# Reading an antibody interface with PilZ

The target is PilZ, a type IV pilus assembly protein from Pseudomonas. The binder is an antibody Fv made of heavy (HC) and light (LC) variable domains, numbered sequentially along each chain.

Target sequence: MFTERRIERHQLPCYLKVFNRYTGQPIGFLGNVDEEGLMLISNLPLLVGPDFELQIKLPDQVINLTAACLWCHEDVTPGHYDSGFQLLHANVEYEHLVCALRDYFSFPMNESA

Starting design: VH: QVQLVQSGAEVKKPGSSVKVSCKASGGTSKNDWLSWVRQAPGQGLEWMGWIIPHYGSTNYAQKFQGRVIITADESSNTAYMELNSLKSEDTAVYYCAKQLIIPAKDPDLPATRVLDIWGQGTMVTVSS VL: DIVLTQTPLSLPVSLGDQASISCRSSQSVLGSRGNTVVHWYLQKPGQSPKLLIYKTSNRFSGVPDRFSGSGSGTDFTLKISRVEAEDLGVYFCSQDDEFQRATFGAGTKLELK

Predicted complex (target, then binder):
């Protein structure tokens, strides 16, 4: 299933679920990511203030990170929430994910269009 | 280094409001958290609330909920604490303090937060 | 809500004495991660508070070796091996809750006999 990108199906990563590392429960989906932080999309509001211990599960590996929730607001779609996080601890697997996502979107679609 | 410079002392009547400013200079970050802490004469420290100036997110101590408003103007690197409906027990020195995030050496342990840089304090006197 | 009880409230000393200040938290050890810690601040006469010890036992930058912190669970201690004149003032312990709301102890005044 495609997300918001109408012509770049093969360029979209799969939905990356994000879990509470401590409880194992799903929190939401990764909406955006870079070296300094990430955005999550969820159907429940997240609290601003606490640190979150997060996991991103990939087919071949698990990425662990700690991030502080800096803001949370309801999306234009009722019952959907966007939350911004400051990355507090980044391991090498997270950095590899950010690079892979950047490279994926930078590839031949720019040149073929 | 970051420095926090606060507005000058104020004398207020009961029932009025006060707005104390805290201007940050030096290497500030958009993800900085700023707390307001007060100290009545001869008393201890009392946390009032924090703000994340870039995003405007706030959290207030229950005791001050409904009376305190913490705001920020990012263009001037200045935060404000407004306390309404002043009473004589609100006589205190009001501090702003910047949060420092100290990452854990062990990545499986949580980061910690401390107040590492404090403003000089603003004396607010509420005459009864 | 967290309550921090400091003892003693006043600690008269002679220069060169060893000093010991206690902080007890009303909040018990939480969860499997064991992340209950305290921080210590010193407020010298006429000055703003300054960070001294973070995460129970770590000296902040520029803090002399004569200061040490210890403790776990709900009981924490700050020790000064040999009190100097610049050590006089009021010591506060502090603990944050999960929303990063700080609580301070009532303070311990270290003063000359």
């Amino acid at each position: 299933m495609f997300t918001e990108r109408r012509i770049e199906r093969h360029q979209l990563p799969c939905y990356l679920k994000v879990f509470n590392r401590y409880t194992g429960q799903p929190i939401g989906f990764l909406g955006n990511v870079d070296e300094e932080g990430l955005m999550l999309i969820s159907n429940l509001p997240l609290l601003v203030g606490p640190d979150f211990e997060l996991q991103i599960k990939l087919p071949d590996q698990v990425i662990n990170l700690t991030a502080a929730c800096l803001w949370c607001h309801e999306d234009v779609t009722p019952g959907h929430y966007d939350s911004g996080f400051q990355l507090l601890h980044a391991n090498v697997e997270y950095e590899h994910l950010v690079c892979a996502l950047r490279d994926y979107f930078s590839f031949p679609m720019n040149e073929s269009a | 280094q970051v420095q926090l410079v606060q507005s000058g002392a104020e004398v207020k009547k009961p029932g009025s409001s006060v707005k104390v400013s805290c201007k940050a200079s030096g290497g500030t970050s958009k993800n900085d958290w700023l707390s307001w802490v007060r100290q009545a004469p001869g008393q201890g420290l009392e946390w009032m609330g924090w703000i994340i100036p870039h995003y405007g997110s706030t959290n207030y101590a229950q005791k001050f909920q409904g009376r305190v408003i913490i705001t920020a103007d990012e263009s001037s690197n200045t935060a404000y604490m407004e306390l309404n409906s002043l009473k004589s027990e609100d006589t205190a020195v009001y501090y702003c303090a910047k949060q420092l995030i100290i990452p854990a050496k062990d990545p499986d342990l949580p980061a910690t937060r401390v107040l590492d840089i404090w403003g000089q304090g603003t004396m607010v006197t509420v005459s009864s | 809500d967290i309550v921090l009880t400091q003892t003693p409230l006043s600690l008269p000393v002679s220069l060169g004495d060893q000093a010991s200040i206690s902080c007890r938290s009303s909040q018990s050890v939480l969860g499997s991660r064991g992340n209950t810690v305290v921080h210590w601040y010193l407020q010298k006469p006429g000055q703003s508070p300054k960070l001294l010890i973070y995460k129970t036992s770590n000296r902040f930058s520029g803090v002399p070796d004569r200061f040490s912190g210890s403790g776990s669970g709900t009981d924490f201690t700050l020790k000064i091996s040999r009190v100097e004149a610049e050590d006089l003032g009021v010591y506060f312990c502090s603990q944050d809750d999960e929303f990063q709301r700080a609580t301070f102890g009532a303070g311990t005044k270290l003063e000359l006999k």

In the starting design, HC Asn31, Trp33, Ile52 and Tyr55 gather around target Leu70, while HC Trp50 and LC Phe99 cover the target stretch from Leu47 to Pro50. The long third HC loop, CDR-H3, reaches target Leu88 and His89. Salt bridges join HC Asp108, HC Arg113 and LC Arg33 to target Arg21, Asp51 and Glu53, respectively.

Each round modifies the template, meaning the best design so far, and is compared with it. All structures and changes in binding come from computation rather than measurement.

## Round 1: HC Asp106

Changing HC aspartate 106 to serine renders the binder more potent in the prediction. Neither side chain holds a steady target contact, but neighbouring HC Pro107 gains a backbone hydrogen bond to target Arg21. Removing the charge may let CDR-H3 settle differently. This design becomes the template.

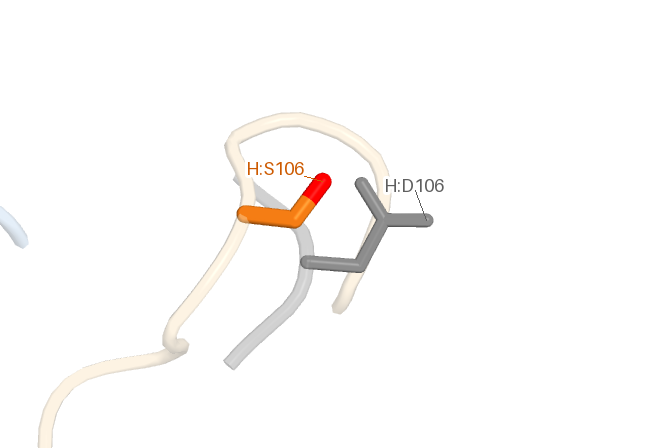
HC aspartate 106 (gray) to serine (orange), with no target residue, otherwise shown in blue, near enough to draw. Only one of the repeated predictions is pictured each time, with dashes for its possible hydrogen bonds; the discussion ignores those that don't recur across predictions.

## Round 2: HC Ala104

With HC alanine 104 changed to leucine, the binder is predicted to bind far worse. Alanine only grazes target Leu88 and His89, and the variant cannot be placed reliably on the target. There may be too little room here for a bulky side chain. The template stays.

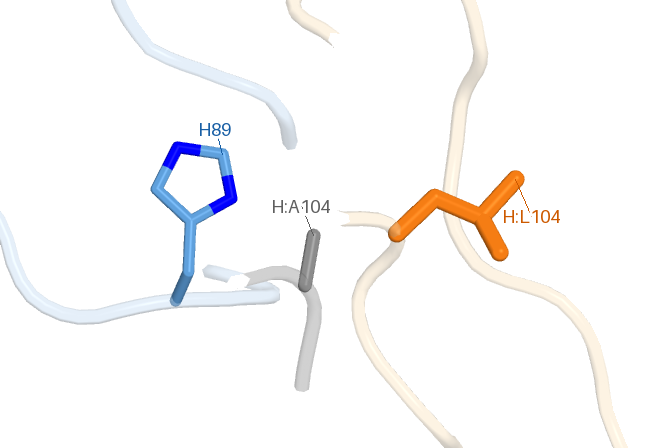
HC alanine 104 to leucine beside target His89, overlaid on the template's pose.

## Round 3: HC Lys30, LC Arg33 and LC Phe99

Swapping HC lysine 30 to glutamate, LC arginine 33 to tyrosine and LC phenylalanine 99 to tyrosine leaves a much weaker predicted binder. In the template, Lys30 forms a salt bridge with target Glu111, Arg33 brushes target Tyr22 and Glu53, and Phe99 rests against target Leu47 and Pro50. No dependable pose emerges. Charge reversal or a hydroxyl on a nonpolar patch could hurt, but the effects cannot be separated. The set is dropped.

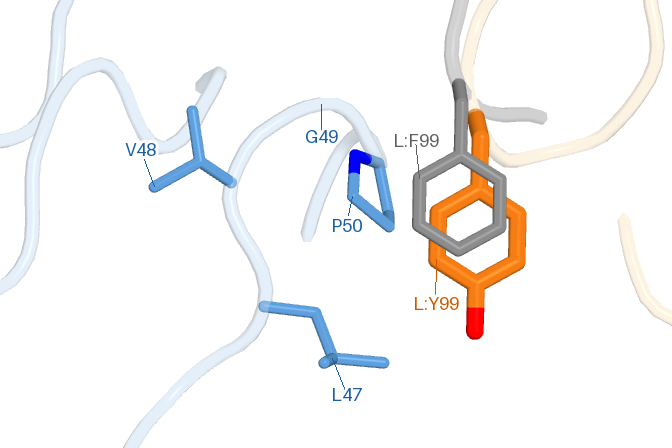
LC phenylalanine 99 to tyrosine, with target Leu47, Val48, Gly49 and Pro50.

## Round 4: HC Trp33

Changing HC tryptophan 33 to phenylalanine lowers predicted potency. Tryptophan spans target Gly49 and Leu70, whereas phenylalanine keeps only Leu70. Glycine leaves the backbone exposed for a flat ring to lie against, and the smaller ring apparently cannot cover both spots. Tryptophan stays.

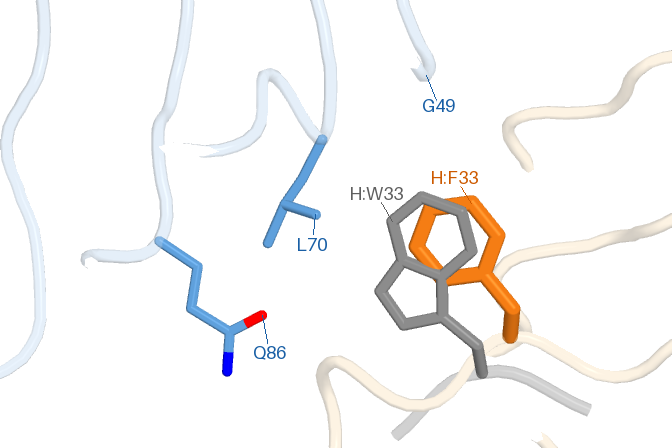
HC tryptophan 33 to phenylalanine, with target Gly49, Leu70 and Gln86.

## Round 5: HC Trp50 and HC Pro103

With HC tryptophan 50 changed to isoleucine and HC proline 103 to valine, expected binding is far worse. Trp50 had covered target Val48 and Gly49, and Pro103 had leaned on target His89. The variant's placement is uncertain. Losing a broad aromatic face or loosening a proline-stiffened loop could each be responsible. Neither substitution is kept.

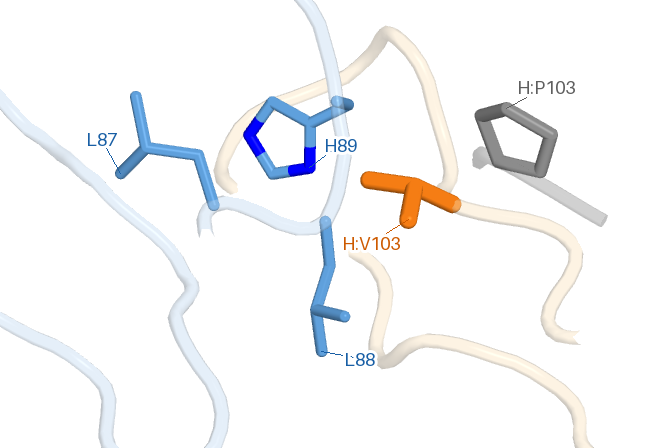
HC proline 103 to valine near target Leu87, Leu88 and His89, overlaid on the template's pose.

## Round 6: HC Gln99 and HC Arg113

Swapping HC glutamine 99 to arginine and HC arginine 113 to asparagine greatly weakens predicted binding. Gln99 has no lasting target contact, while Arg113 pairs with target Asp51. Asparagine cannot form that salt bridge, and the new arginine may not fit, but without a trustworthy pose both explanations remain guesses. The template is unchanged.

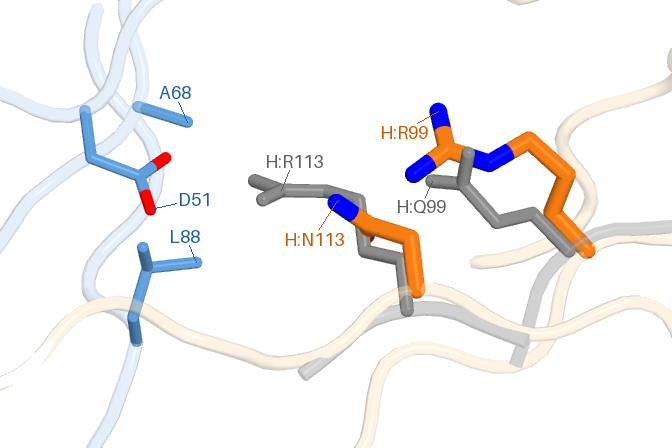
HC glutamine 99 to arginine and arginine 113 to asparagine, overlaid on the template's pose with target Asp51, Ala68 and Leu88.

## Round 7: HC Tyr55, LC Arg33 and LC Glu98

Changing HC tyrosine 55 to isoleucine, LC arginine 33 to threonine and LC glutamate 98 to histidine renders the binder far less potent in the model. Tyr55 had nestled against target Leu70 and Trp71. Arg33 had only skimmed target Tyr22 and Glu53, as Glu98 had target Gly49 to Asp51. No clear binding arrangement is found. The lost ring is a reasonable suspect, though it is not tested alone. All three are discarded.

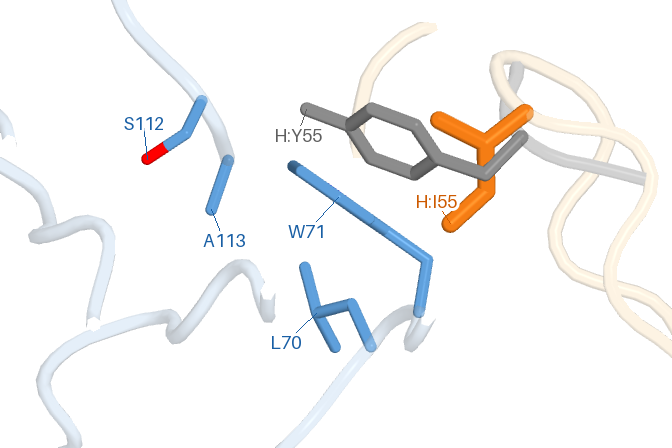
HC tyrosine 55 to isoleucine near target Leu70 and Trp71, overlaid on the template's pose.

## Round 8: HC Ile101 and LC Arg33

With HC isoleucine 101 changed to leucine and LC arginine 33 to lysine, the binder is expected to bind far worse. Leucine still meets target Leu88, but lysine loses arginine's light touch on target Tyr22 and Glu53. HC Ala104 now presses on target His89, and HC Pro107 loses its hydrogen bond to target Arg21. These conservative substitutions may shift CDR-H3, although the contacts hardly explain so large a drop. The template stands.

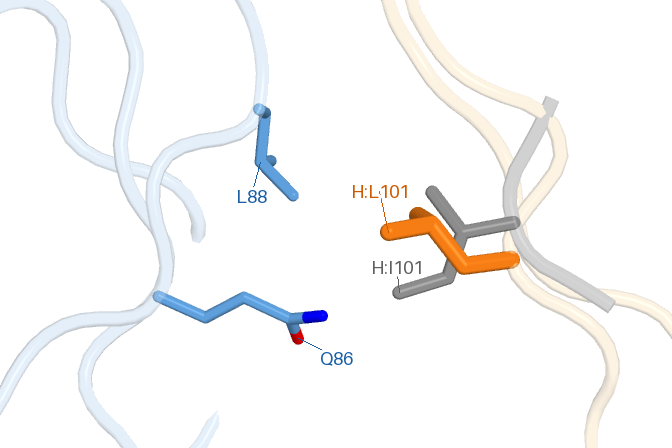
HC isoleucine 101 to leucine, with target Gln86 and Leu88.

## Round 9: HC Pro107

Swapping HC proline 107 to lysine leaves a weaker predicted binder. Proline's backbone hydrogen bond to target Arg21 and its packing against target His89 both disappear, and the lysine sits close to Arg21. Repulsion between these positive charges is a likely cause. The substitution is not kept.

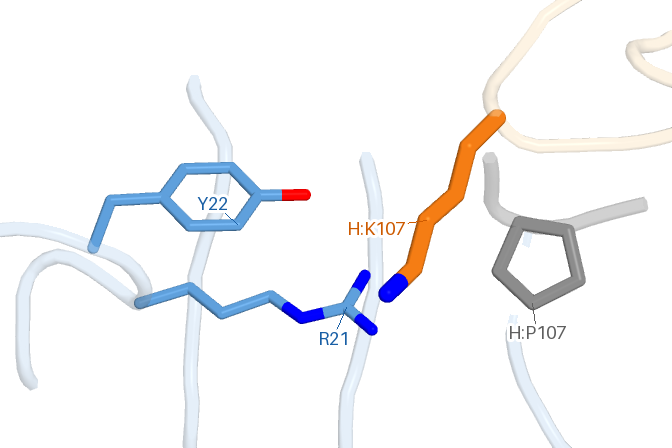
HC proline 107 to lysine near target Arg21 and Tyr22, with the template overlaid on the new pose.

## Round 10: HC Lys30, HC Tyr55 and LC Arg33

Changing HC lysine 30 to methionine, HC tyrosine 55 to glycine and LC arginine 33 to leucine sharply reduces predicted potency. The substitutions remove the charge paired with target Glu111, the ring against target Leu70 and Trp71, and the charge near target Glu53. The model finds no convincing pose, and any of these losses might contribute. The template stays.

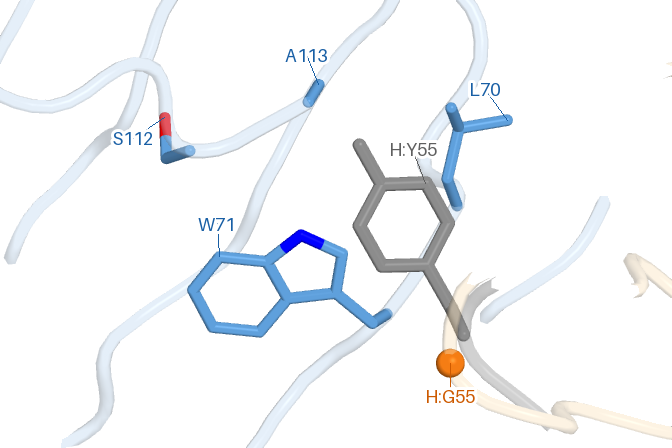
HC tyrosine 55 to glycine near target Leu70 and Trp71, overlaid on the template's pose.

## Round 11: HC Asn31, HC Ile52 and HC Tyr55

With HC asparagine 31 changed to serine, HC isoleucine 52 to methionine and HC tyrosine 55 to leucine, modelled binding is far worse. All three original residues touch target Leu70, with Asn31 also reaching target Gln86 and Tyr55 target Trp71. The variant has no well-defined position on the target. Since methionine and leucine are still hydrophobic, this patch may demand a particular shape as well. None is carried forward.

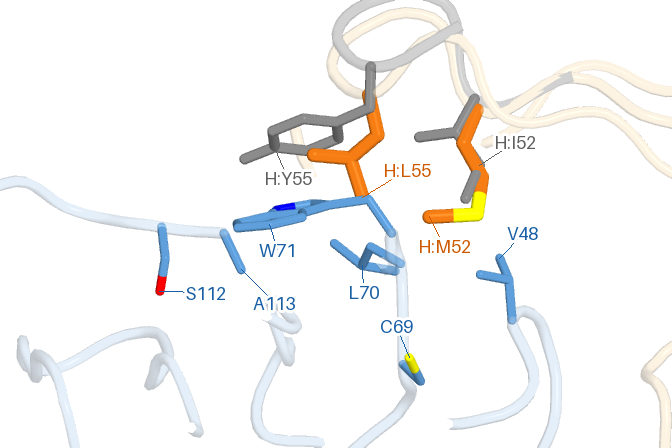
HC isoleucine 52 to methionine and tyrosine 55 to leucine, overlaid on the template's pose near target Val48, Leu70 and Trp71.

## Round 12: HC Ala104, HC Pro107 and LC Asp96

Swapping HC alanine 104 to glycine, HC proline 107 to valine and LC aspartate 96 to histidine leaves a stronger predicted binder. Where alanine barely reached target Leu88 and His89, glycine forms a backbone-to-backbone hydrogen bond with Leu88. Valine gives up proline's contacts with target Arg21 and His89, and neither residue at LC 96 steadily touches the target.

Glycine may allow a closer approach, consistent with leucine's result in round 2, but credit belongs to the set. It becomes the new template.

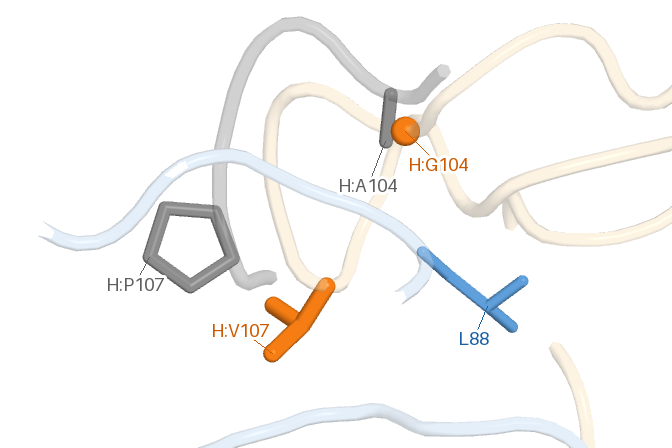
HC alanine 104 to glycine and proline 107 to valine, with target Leu88 and the previous template overlaid on the new pose.

## Round 13: HC Ser57, HC Ala111 and LC Gln100

Changing HC serine 57 to threonine, HC alanine 111 to glycine and LC glutamine 100 to asparagine renders the binder less potent in the prediction. Threonine keeps the hydrogen bond to target Leu70's backbone and adds packing against target Val48 and Trp71. Glycine trades packing on target Leu88 for a bond between their backbones. Asparagine keeps the hydrogen bond to target Gly49's backbone and adds one to target Asp51, while HC Ile101 picks up target Gln86. These apparent gains do not explain the decline, and the set is dropped.

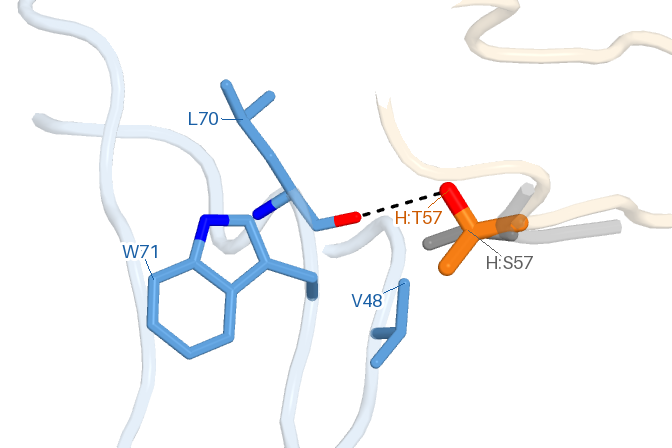
HC serine 57 to threonine, with target Val48, Leu70 and Trp71.

## Round 14: HC Asn31, HC Tyr55 and LC Phe99

With HC asparagine 31 changed to serine, HC tyrosine 55 to arginine and LC phenylalanine 99 to leucine, expected binding is much poorer. The originals contact target Leu70 and Gln86, Leu70 and Trp71, and Leu47 and Pro50, respectively. The variant's pose is unreliable. Removing aromatic rings from two nonpolar patches plausibly matters, though the individual costs are unknown. The template is retained.

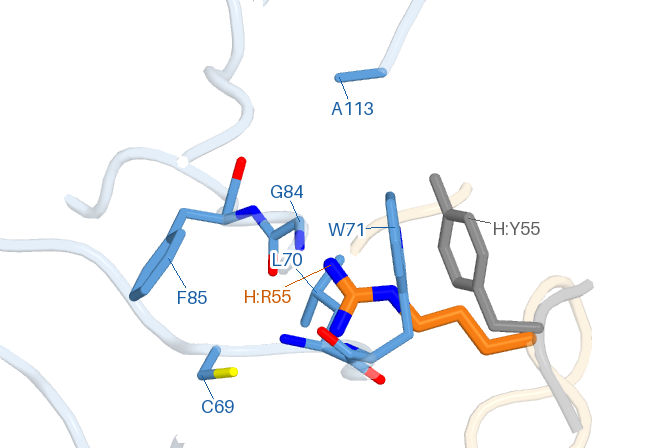
HC tyrosine 55 to arginine near target Cys69, Leu70 and Trp71, overlaid on the template's pose.

## Round 15: HC Gln99 and LC Leu30

Swapping HC glutamine 99 to leucine and LC leucine 30 to valine strengthens predicted binding. Neither position steadily contacts the target before or after. Elsewhere, HC Gly104 moves its backbone hydrogen bond from target Leu88 to His89, and HC Ala111 stops packing against Leu88. HC Val107 gains a backbone hydrogen bond to target Thr66, and LC Arg33 bonds to target Tyr22. The pair probably acts indirectly by repositioning the loops, and both enter the template.

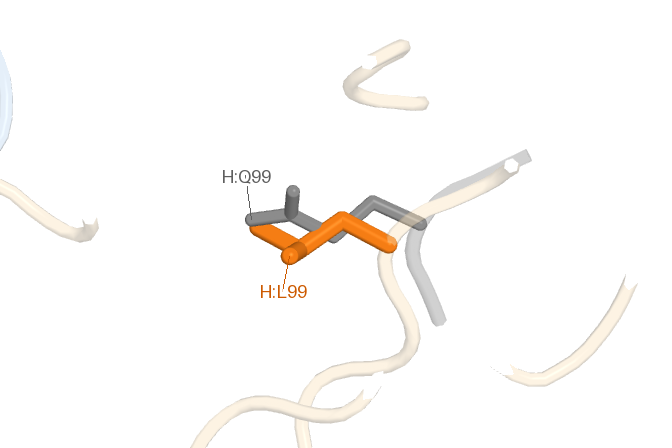
HC glutamine 99 to leucine, with no target residue close enough to draw.

## Round 16: HC Ser106

Changing HC serine 106 to threonine leaves predicted potency about the same. Serine lightly touches target His89, whereas threonine makes a backbone hydrogen bond to it. The position seems to tolerate either small, neutral side chain, and the new bond brings no evident benefit. Serine stays.

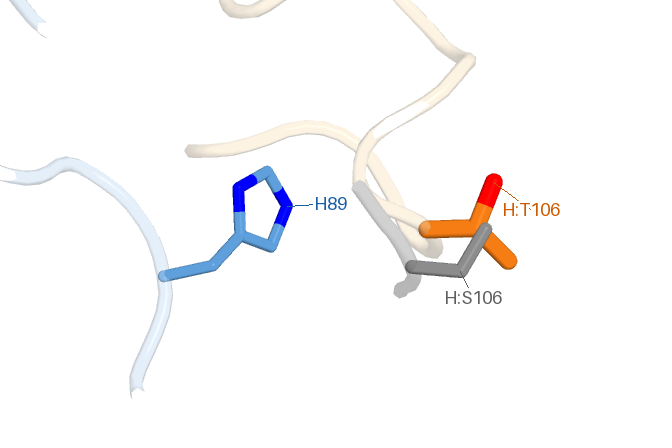
HC serine 106 to threonine beside target His89.

## What PilZ wants from a binder

The best design is the template from round 15, predicted to bind far better than the start, with a confidently modelled interface. It carries HC Leu99, Gly104, Ser106 and Val107, plus LC Val30 and His96.

Final design: VH: QVQLVQSGAEVKKPGSSVKVSCKASGGTSKNDWLSWVRQAPGQGLEWMGWIIPHYGSTNYAQKFQGRVIITADESSNTAYMELNSLKSEDTAVYYCAKLLIIPGKSVDLPATRVLDIWGQGTMVTVSS VL: DIVLTQTPLSLPVSLGDQASISCRSSQSVVGSRGNTVVHWYLQKPGQSPKLLIYKTSNRFSGVPDRFSGSGSGTDFTLKISRVEAEDLGVYFCSQHDEFQRATFGAGTKLELK

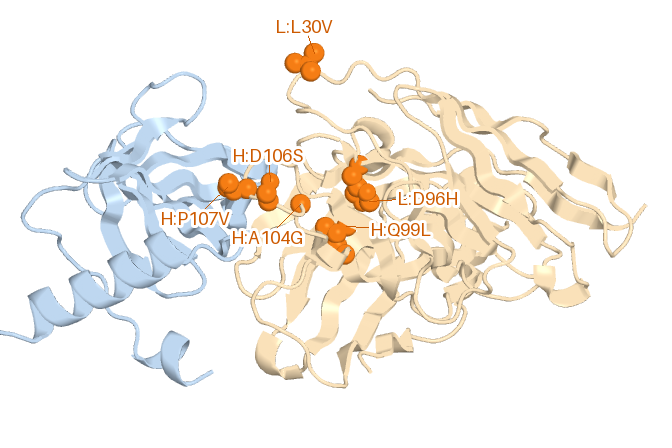
The final complex, with the target pale blue, the binder pale orange and side chains that differ from the start as orange spheres.

The predictions favor keeping large aromatics over the target's nonpolar surface: HC Trp33 across Gly49 and Leu70, HC Trp50 on Val48 and Gly49, HC Tyr55 on Leu70 and Trp71, and LC Phe99 on Leu47 and Pro50. Only Trp33 is tested alone. HC Asn31 and Ile52 complete the packing around target Leu70, and HC Ile101 covers target Leu88.

The favored design also retains complementary charges, with HC Asp108 opposite target Arg21, HC Arg113 opposite Asp51 and LC Arg33 opposite Glu53. The polar side chains of HC Ser57 and LC Gln100 bond to the target backbone at Leu70 and Gly49.

In CDR-H3, the predictions favor compact, uncharged residues: glycine at 104 near target His89, serine or threonine at 106, and valine at 107 against target Leu65 and Thr66. Every predicted improvement includes a substitution in this loop, often at a position with no steady target contact. The models argue against bulk at HC 104, positive charge beside target Arg21, and combinations that strip away the aromatic cover or salt bridges.